# Designing a minibinder for a bacterial GNAT acetyltransferase

The target is a bacterial acetyltransferase (GNAT) family protein.

Target sequence: MEYIIKKHDNKFFIEDEVNNLIAEITFYFSDDKTIVIDHTYVSENLKGKGVATMLLDKTVEYARNKNYKIVPLCSFAVKKLNESDKYKDVLK

Starting binder: NNLSREEKIREIRRLRRIEGIIEPIIAVLLLIHAAIFDPDSEEEVIVRKSIRFLYRILRKTRRRRRELEAEL

Modelled complex:
Amino acid sequence: MEYIIKKHDNKFFIEDEVNNLIAEITFYFSDDKTIVIDHTYVSENLKGKGVATMLLDKTVEYARNKNYKIVPLCSFAVKKLNESDKYKDVLK
Amino acid sequence: NNLSREEKIREIRRLRRIEGIIEPIIAVLLLIHAAIFDPDSEEEVIVRKSIRFLYRILRKTRRRRRELEAEL
């Protein structure tokens, strides 16, 4: 199954074929170089397929390209960003 | 914009005082948020949205203060 990640404003998201939202990750700026990840949603039929991790990794890629730091506030982002050293360069 | 140097310095001090009030409140809310066991609770939503609101105010305040500092 292919997933196309779209970006609009301060979110990365995936829609189904009829443009229903089926997954998203959102953030906001707490300072000019710091984003706060405050929401992650994955529809029930996409759970267990790594979709939330794909959205998080896209958000991390965005932060790296912009030289931002990340503050995780949603439970998924807190767990995922802290479980390995892979993300230490972006953690605030 | 057409503030005197002395008026800019006074406004910078005022904005720093506002930041000094908001920053500790955010720090406490972050600790409270980290202690919330149930991520689906009404308490989590309220605290998370309160943090977002205060960060929005803090960011605007810092932006204005930095603008005034750059004009000195």
């Amino acid at each position: 199954m292919e997933y196309i990640i779209k970006k609009h404003d301060n979110k990365f998201f995936i829609e189904d074929e009829v443009n229903n939202l089926i997954a998203e990750i959102t953030f906001y700026f707490s300072d000019d170089k710091t984003i706060v990840i405050d929401h992650t949603y994955v529809s029930e039929n996409l759970k267990g397929k790594g979709v939330a991790t794909m959205l998080l990794d896209k958000t991390v890629e965005y932060a790296r390209n912009k030289n931002y730091k990340i503050v995780p506030l949603c439970s998924f982002a807190v767990k995922k960003l802290n479980e390995s050293d892979k993300y230490k360069d972006v953690l605030k | 914009n057409n503030l005197s140097r002395e008026e800019k310095i006074r406004e910078i001090r005022r904005l720093r005082r506002i930041e000094g009030i908001i920053e500790p409140i955010i720090a406490v809310l972050l600790l409270i948020h980290a202690a919330i066991f149930d991520p689906d609770s009404e308490e989590e939503v309220i605290v998370r949205k309160s943090i977002r609101f205060l960060y929005r105010i803090l960011r605007k305040t810092r932006r204005r203060r930095r603008e005034l500092e750059a004009e000195l």

All structures and outcomes here come from computation, not measurement.

## Round 1: I51M/R59N

Problem: What does I51M/R59N do in the binder's second helix?

Solution: Predicted binding is much weaker, with no reliable pose. Before, I51 rested against target L73, while R59 touched target F29 and D31 and formed a salt bridge with D32. Short, neutral asparagine cannot replace that bridge, though either change may be responsible.

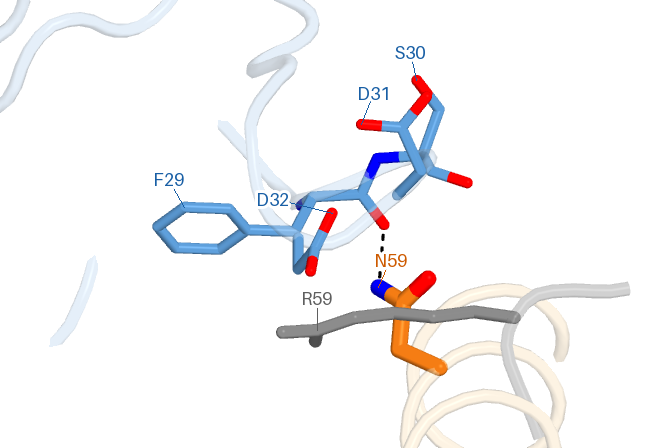
R59N near target F29, D31 and D32, with the old side chain gray, the new one orange and target residues blue. The close-ups each come from a single predicted structure, whose polar contacts are dashed; the discussion ignores those that don't recur across predictions.

## Round 2: Y55H/R59Y

Problem: How does Y55H/R59Y fare along the second helix?

Solution: Predicted affinity increases, making this the running best. H55 gives up tyrosine's contact with target V36, still touches target Y28 and S30, and adds a hydrogen bond to Y28. Y59 trades the salt bridge for packing along target F29, S30 and D31. Binder R62 now touches target D31 and hydrogen-bonds to the S30 backbone. Rings with polar groups seem to suit this partly polar strand.

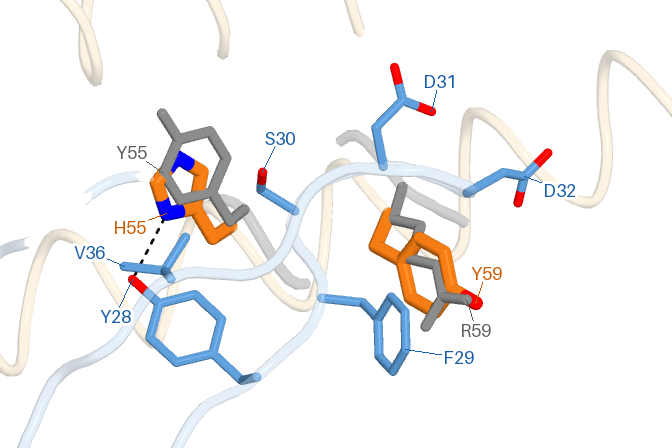
Y55H/R59Y beside target Y28, F29, S30, D31, D32 and V36.

## Round 3: L30F/D40Y

Problem: What follows from L30F/D40Y, in the first helix and the loop after it?

Solution: The pair is predicted to be advantageous and becomes the running best. L30 only grazed target L73, whereas the larger F30 covers target V71 and L73, plausibly burying more hydrophobic surface. Y40 brushes target K47, where D40 had no steady partner. Binder Y59 gains a hydrogen bond to target D32, although P39 leaves target S75 and R48 loses its bond to the target's D38 backbone.

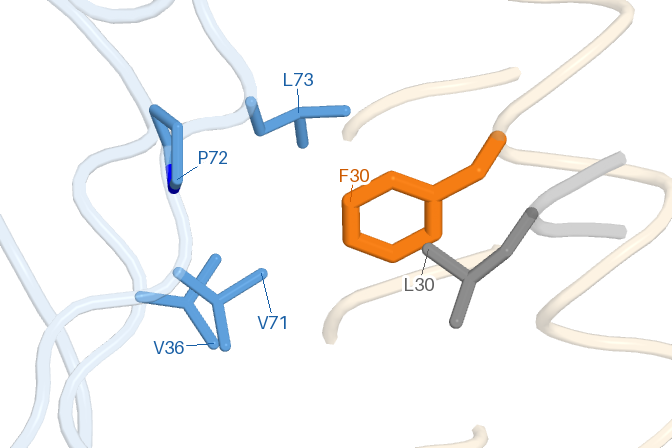
L30F beside target V71, P72 and L73.

## Round 4: E6S/R17E

Problem: Does E6S/R17E, in the first helix, matter?

Solution: It is predicted to be tolerated, with little difference, and the running best stays. Neither position steadily touches the target before or after. Binder R62 loses its bond to the target's S30 backbone, apparently at little cost.

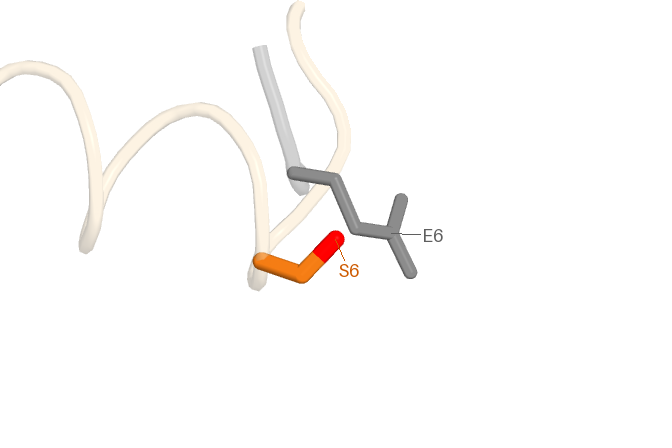
E6S, with no target residue close enough to draw.

## Round 5: F30S/I51L/R52I

Problem: How does F30S/I51L/R52I, spanning both helices, compare?

Solution: The predicted effect is strongly negative, and no dependable pose emerges. F30 and I51 shared target L73, and R52 leaned on target Y28. Serine probably leaves the hydrophobic patch exposed, while the other changes reshape nearby packing.

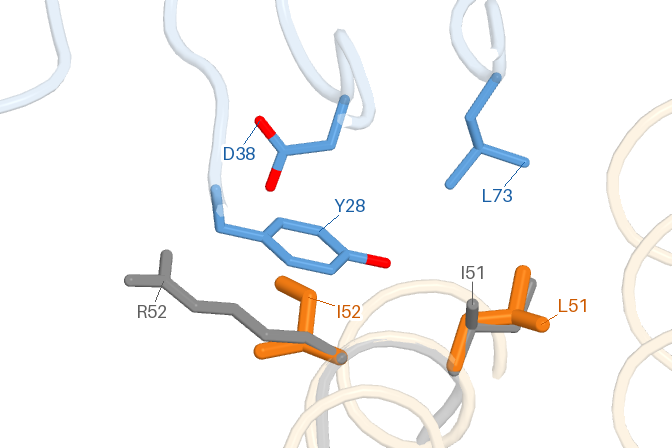
I51L/R52I, laid onto the earlier pose, near target Y28, D38 and L73.

## Round 6: F30Y/Y59N

Problem: What happens with F30Y/Y59N, one change in each helix?

Solution: Predicted affinity decreases sharply, leaving the pose uncertain. Tyrosine adds a hydroxyl where F30 met target V71 and L73, and asparagine removes the ring that lay along target S30 to D32. Either could cost packing.

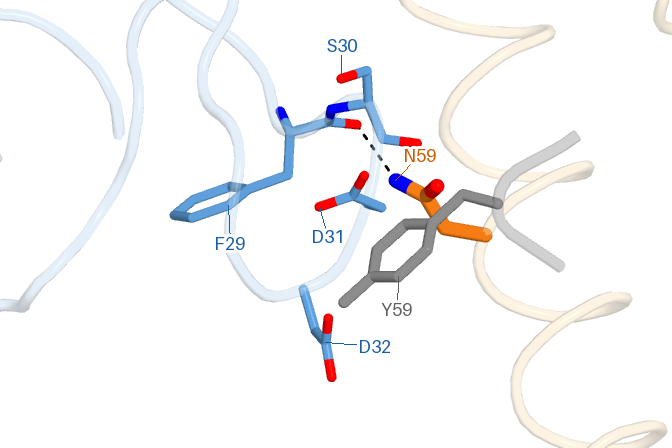
Y59N near target F29, S30, D31 and D32.

## Round 7: R52P/R62K

Problem: How does the second helix respond to R52P/R62K?

Solution: The pair is predicted to be very damaging, with no trustworthy pose. R52 touched target Y28, and R62 bonded to target D31 and the S30 backbone. Proline may distort the helix, and lysine keeps the charge but offers fewer hydrogen-bonding options.

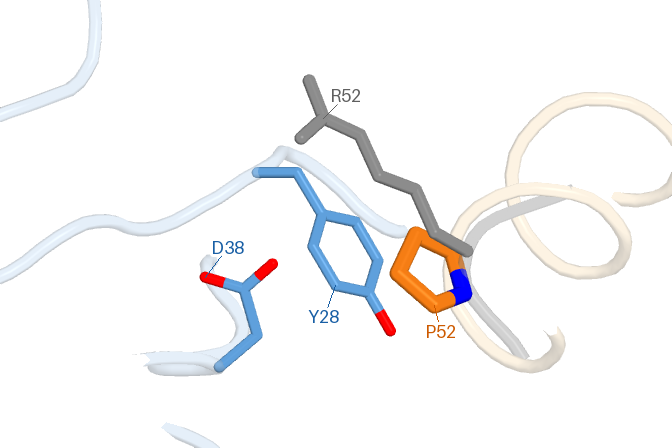
R52P near target Y28 and D38.

## Round 8: H55Q/Y59Q/R62L

Problem: What comes of H55Q/Y59Q/R62L, along one face of the second helix?

Solution: Predicted binding is far weaker, and the binder cannot be reliably placed. Glutamine can hydrogen-bond but lacks the flat rings that lay along target Y28 to D32. Leucine cannot keep R62's salt bridge with target D31.

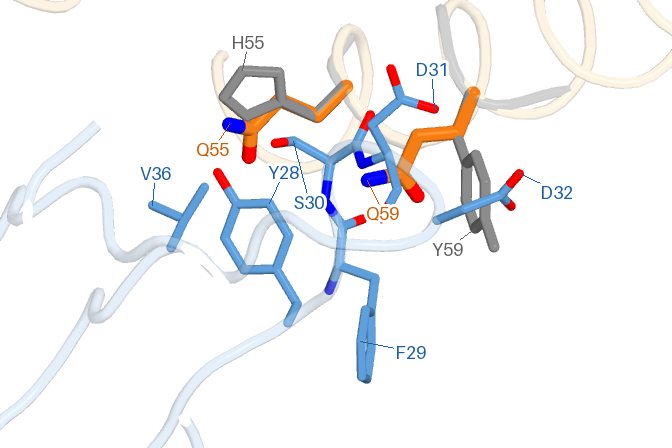
H55Q/Y59Q, laid onto the earlier pose, near target Y28 to D32 and V36.

## Round 9: I51M/R66I

Problem: What is the effect of I51M/R66I in the second helix?

Solution: Predicted affinity decreases steeply, without a settled pose. Isoleucine removes R66's salt bridges with target D31 and D32, and flexible methionine may fit target L73 less snugly than I51. I51M also featured in round 1, but is never tested alone.

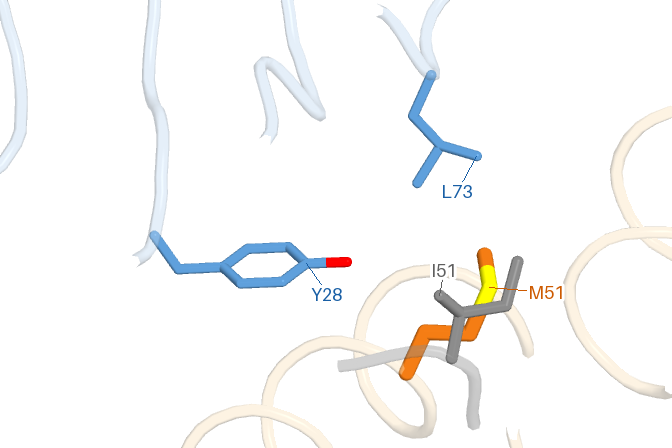
I51M near target Y28 and L73.

## Round 10: H55Q/Y59F/R66K

Problem: Where does H55Q/Y59F/R66K leave the second helix?

Solution: The predicted effect is heavily negative, with no credible pose. Glutamine replaces the ring beside target Y28, phenylalanine lacks the hydroxyl for bonding to target D32, and lysine alters the charged group facing target D31 and D32. Similar chemistry may not preserve the geometry.

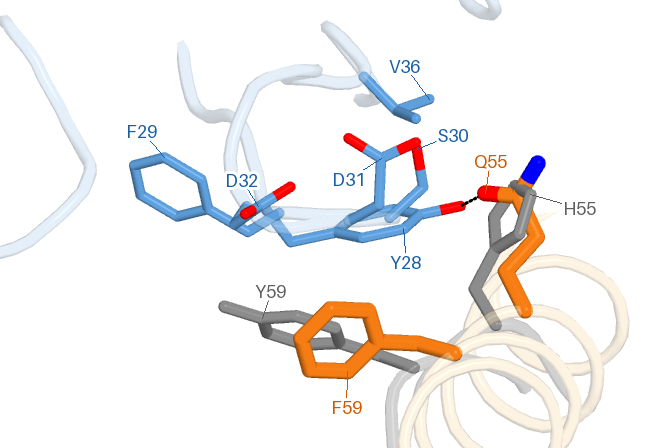
H55Q/Y59F near target Y28 to D32 and V36.

## Round 11: E6S/P39D/Y40D

Problem: What does E6S/P39D/Y40D do in the first helix and the loop?

Solution: Predicted binding is stronger, and this becomes the running best. Binder D39 hydrogen-bonds to target S75, where proline had no steady contact. The restored D40 replaces tyrosine's glancing touch on target K47 with a hydrogen bond to target H39. Binder R48 also reaches target H39, while R62 loses its backbone bond. S6 remains off the interface, so the loop's aspartates, both good hydrogen-bond acceptors, are the likelier explanation.

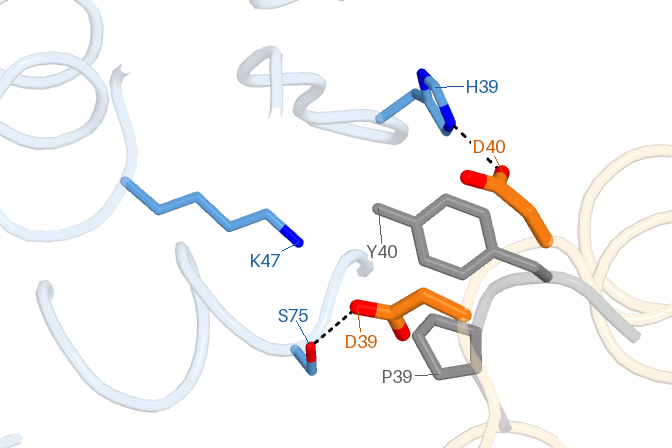
P39D/Y40D near target H39, K47 and S75.

## Round 12: D40P/R52E

Problem: How does D40P/R52E, in the loop and second helix, perform?

Solution: Predicted affinity decreases greatly. E52 still touches target Y28 but brings negative charge close to target D38, probably causing repulsion. The loop loses its hydrogen bonds to target H39 and S75. New contacts from binder F37 to target S75 and V78 do not compensate.

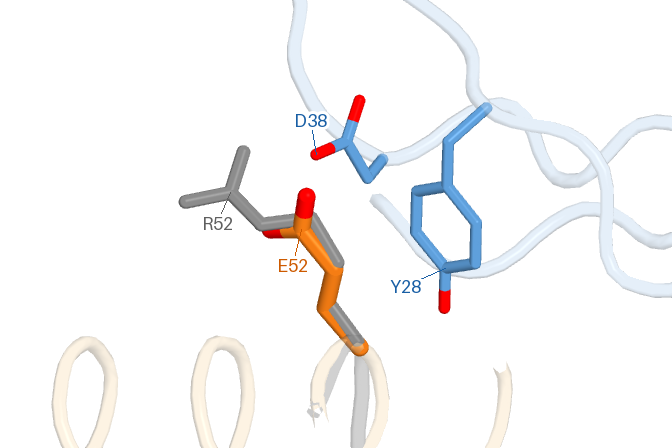
R52E near target Y28 and D38.

## Round 13: R48G/Y59F

Problem: What results from R48G/Y59F in the second helix?

Solution: These changes are predicted to be highly damaging. R48 spanned target D38, H39 and L73, but glycine merely skims L73, and binder D40 loses its bond to target H39. F59 keeps much of tyrosine's packing but loses target F29 and the hydrogen bond to D32. Both changes plausibly contribute.

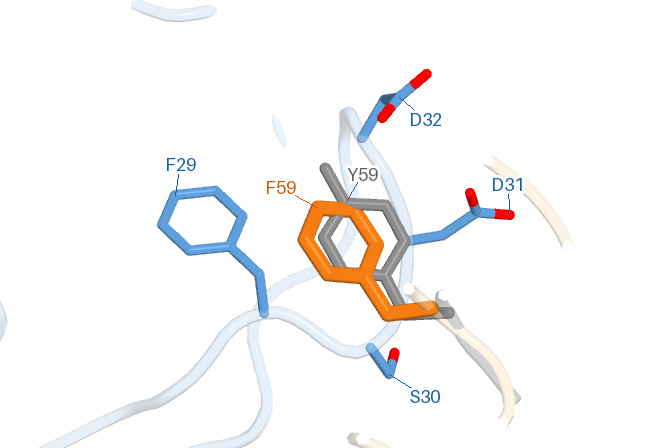
Y59F beside target F29, S30, D31 and D32.

## Round 14: F30Y/R48K

Problem: How does F30Y/R48K, touching both helices, turn out?

Solution: Predicted binding is much weaker. Y30 retains target V71 and L73, though its hydroxyl may suit them poorly. K48 keeps target L73 and hydrogen-bonds to the D38 backbone, but both it and binder D40 lose target H39. Arginine may help organize that corner.

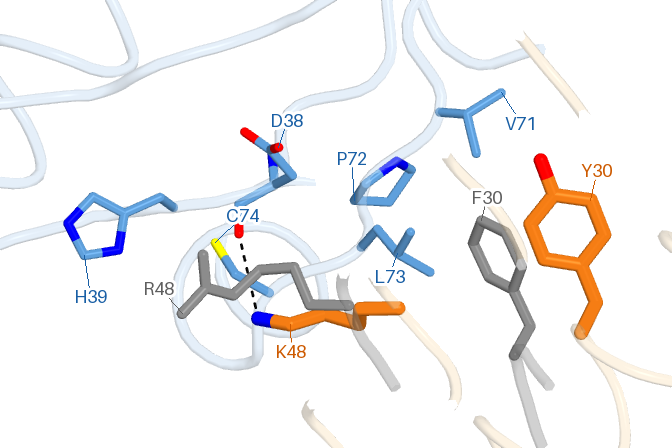
F30Y/R48K near target D38, H39, V71 and L73.

## Round 15: H33I/Y59H

Problem: What happens with H33I/Y59H, one change per helix?

Solution: The predicted effect is sharply negative, and the pose is unresolved. H33 lay against target L73, where branched isoleucine may fit differently. Histidine at 59 is shorter than tyrosine and may not span target F29 to D32.

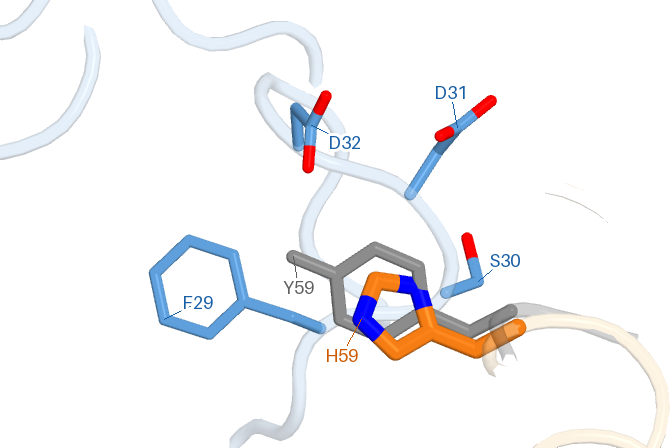
Y59H, laid onto the earlier pose, near target F29 to D32.

## Round 16: H33Y/D40G/Y59R

Problem: How does H33Y/D40G/Y59R, across both helices and the loop, compare?

Solution: Predicted affinity decreases substantially. Y33 still meets target L73, and binder R59 and R63 form salt bridges with target D32. However, G40 cannot keep aspartate's bond to target H39, and binder R48 loses that residue too, which may outweigh the new charge pairing.

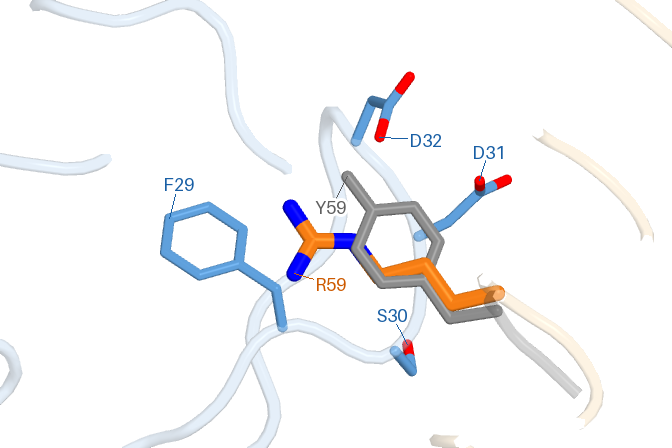
Y59R beside target F29, S30, D31 and D32.

## Round 17: F30L/R52H/H55Y

Problem: What does F30L/R52H/H55Y do across the two helices?

Solution: It is predicted to be severely damaging, with no convincing pose. Positions 30 and 55 revert to residues that earlier lacked the contact with target V71 and the hydrogen bond to target Y28, respectively. Histidine also shortens the side chain at 52, beside Y28. Their separate costs are unknown.

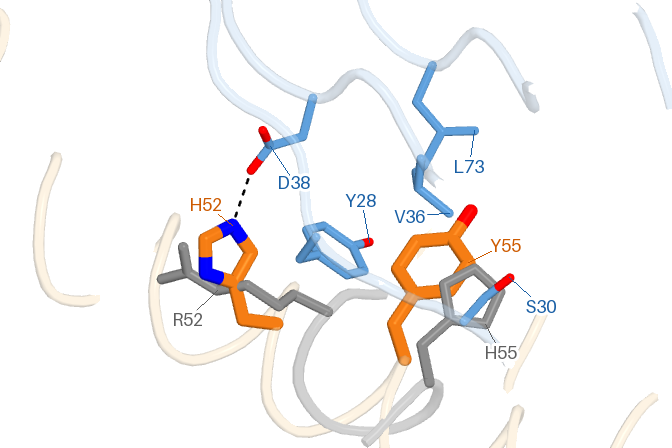
R52H/H55Y near target Y28, S30, V36 and D38.

## Round 18: R52K/Y59T

Problem: How does R52K/Y59T fare in the second helix?

Solution: Predicted binding is far weaker. K52 keeps target Y28 and gains a salt bridge with target D38. T59 hydrogen-bonds to the target's S30 backbone but gives up tyrosine's broad packing and its bond to D32, while binder R62 loses its bridge to target D31. The new polar contacts apparently cannot offset these losses.

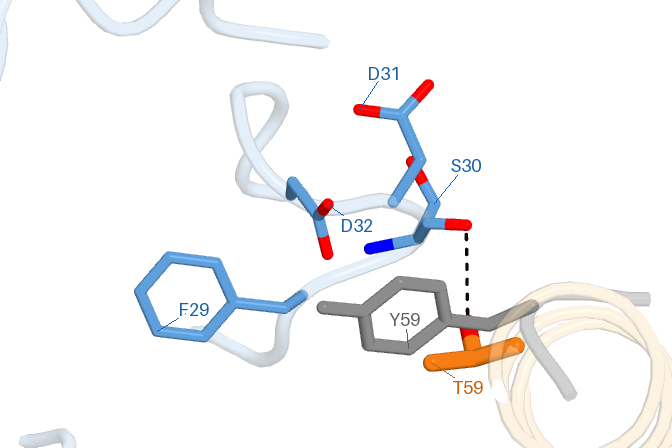
Y59T beside target F29, S30, D31 and D32.

## What this target wants

The overall best comes from round 11 and carries E6S/L30F/P39D/Y55H/R59Y. Its predicted binding is much stronger than the start's, with a confidently modelled interface.

Final binder: NNLSRSEKIREIRRLRRIEGIIEPIIAVLFLIHAAIFDDDSEEEVIVRKSIRFLHRILYKTRRRRRELEAEL

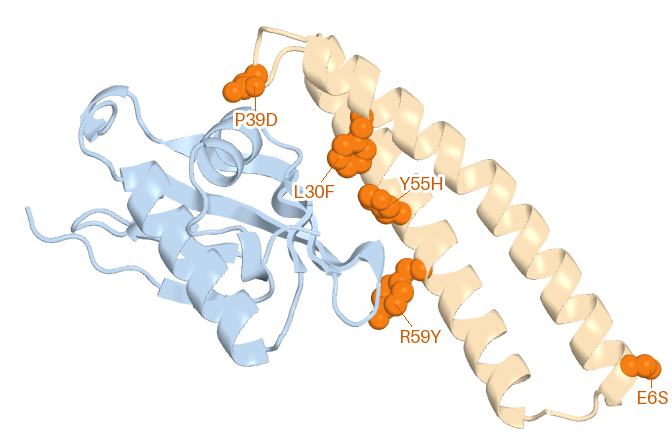
The final complex, with the target pale blue, the binder pale orange and side chains that differ from the start as orange spheres.

Every round combines changes, so single-position preferences are inferences. The predictions favor covering the target's hydrophobic V71 and L73 with binder F30, joined at L73 by H33 and I51. Along target Y28 to D32, they favor rings that can also hydrogen-bond, H55 and Y59, followed by positively charged R62 and R66 facing the acidic D31 and D32. Binder R52 supplies a long side chain against target Y28. In the loop, binder D39 and D40 bond to target S75 and H39, with R48 bridging target D38, H39 and L73.

The predictions argue against shrinking binder positions 30, 48 or 59, placing negative charge near target D38, introducing proline into the second helix, or giving up contact with target H39. Even conservative swaps, such as lysine for an interface arginine, appear only in designs with much weaker predicted binding.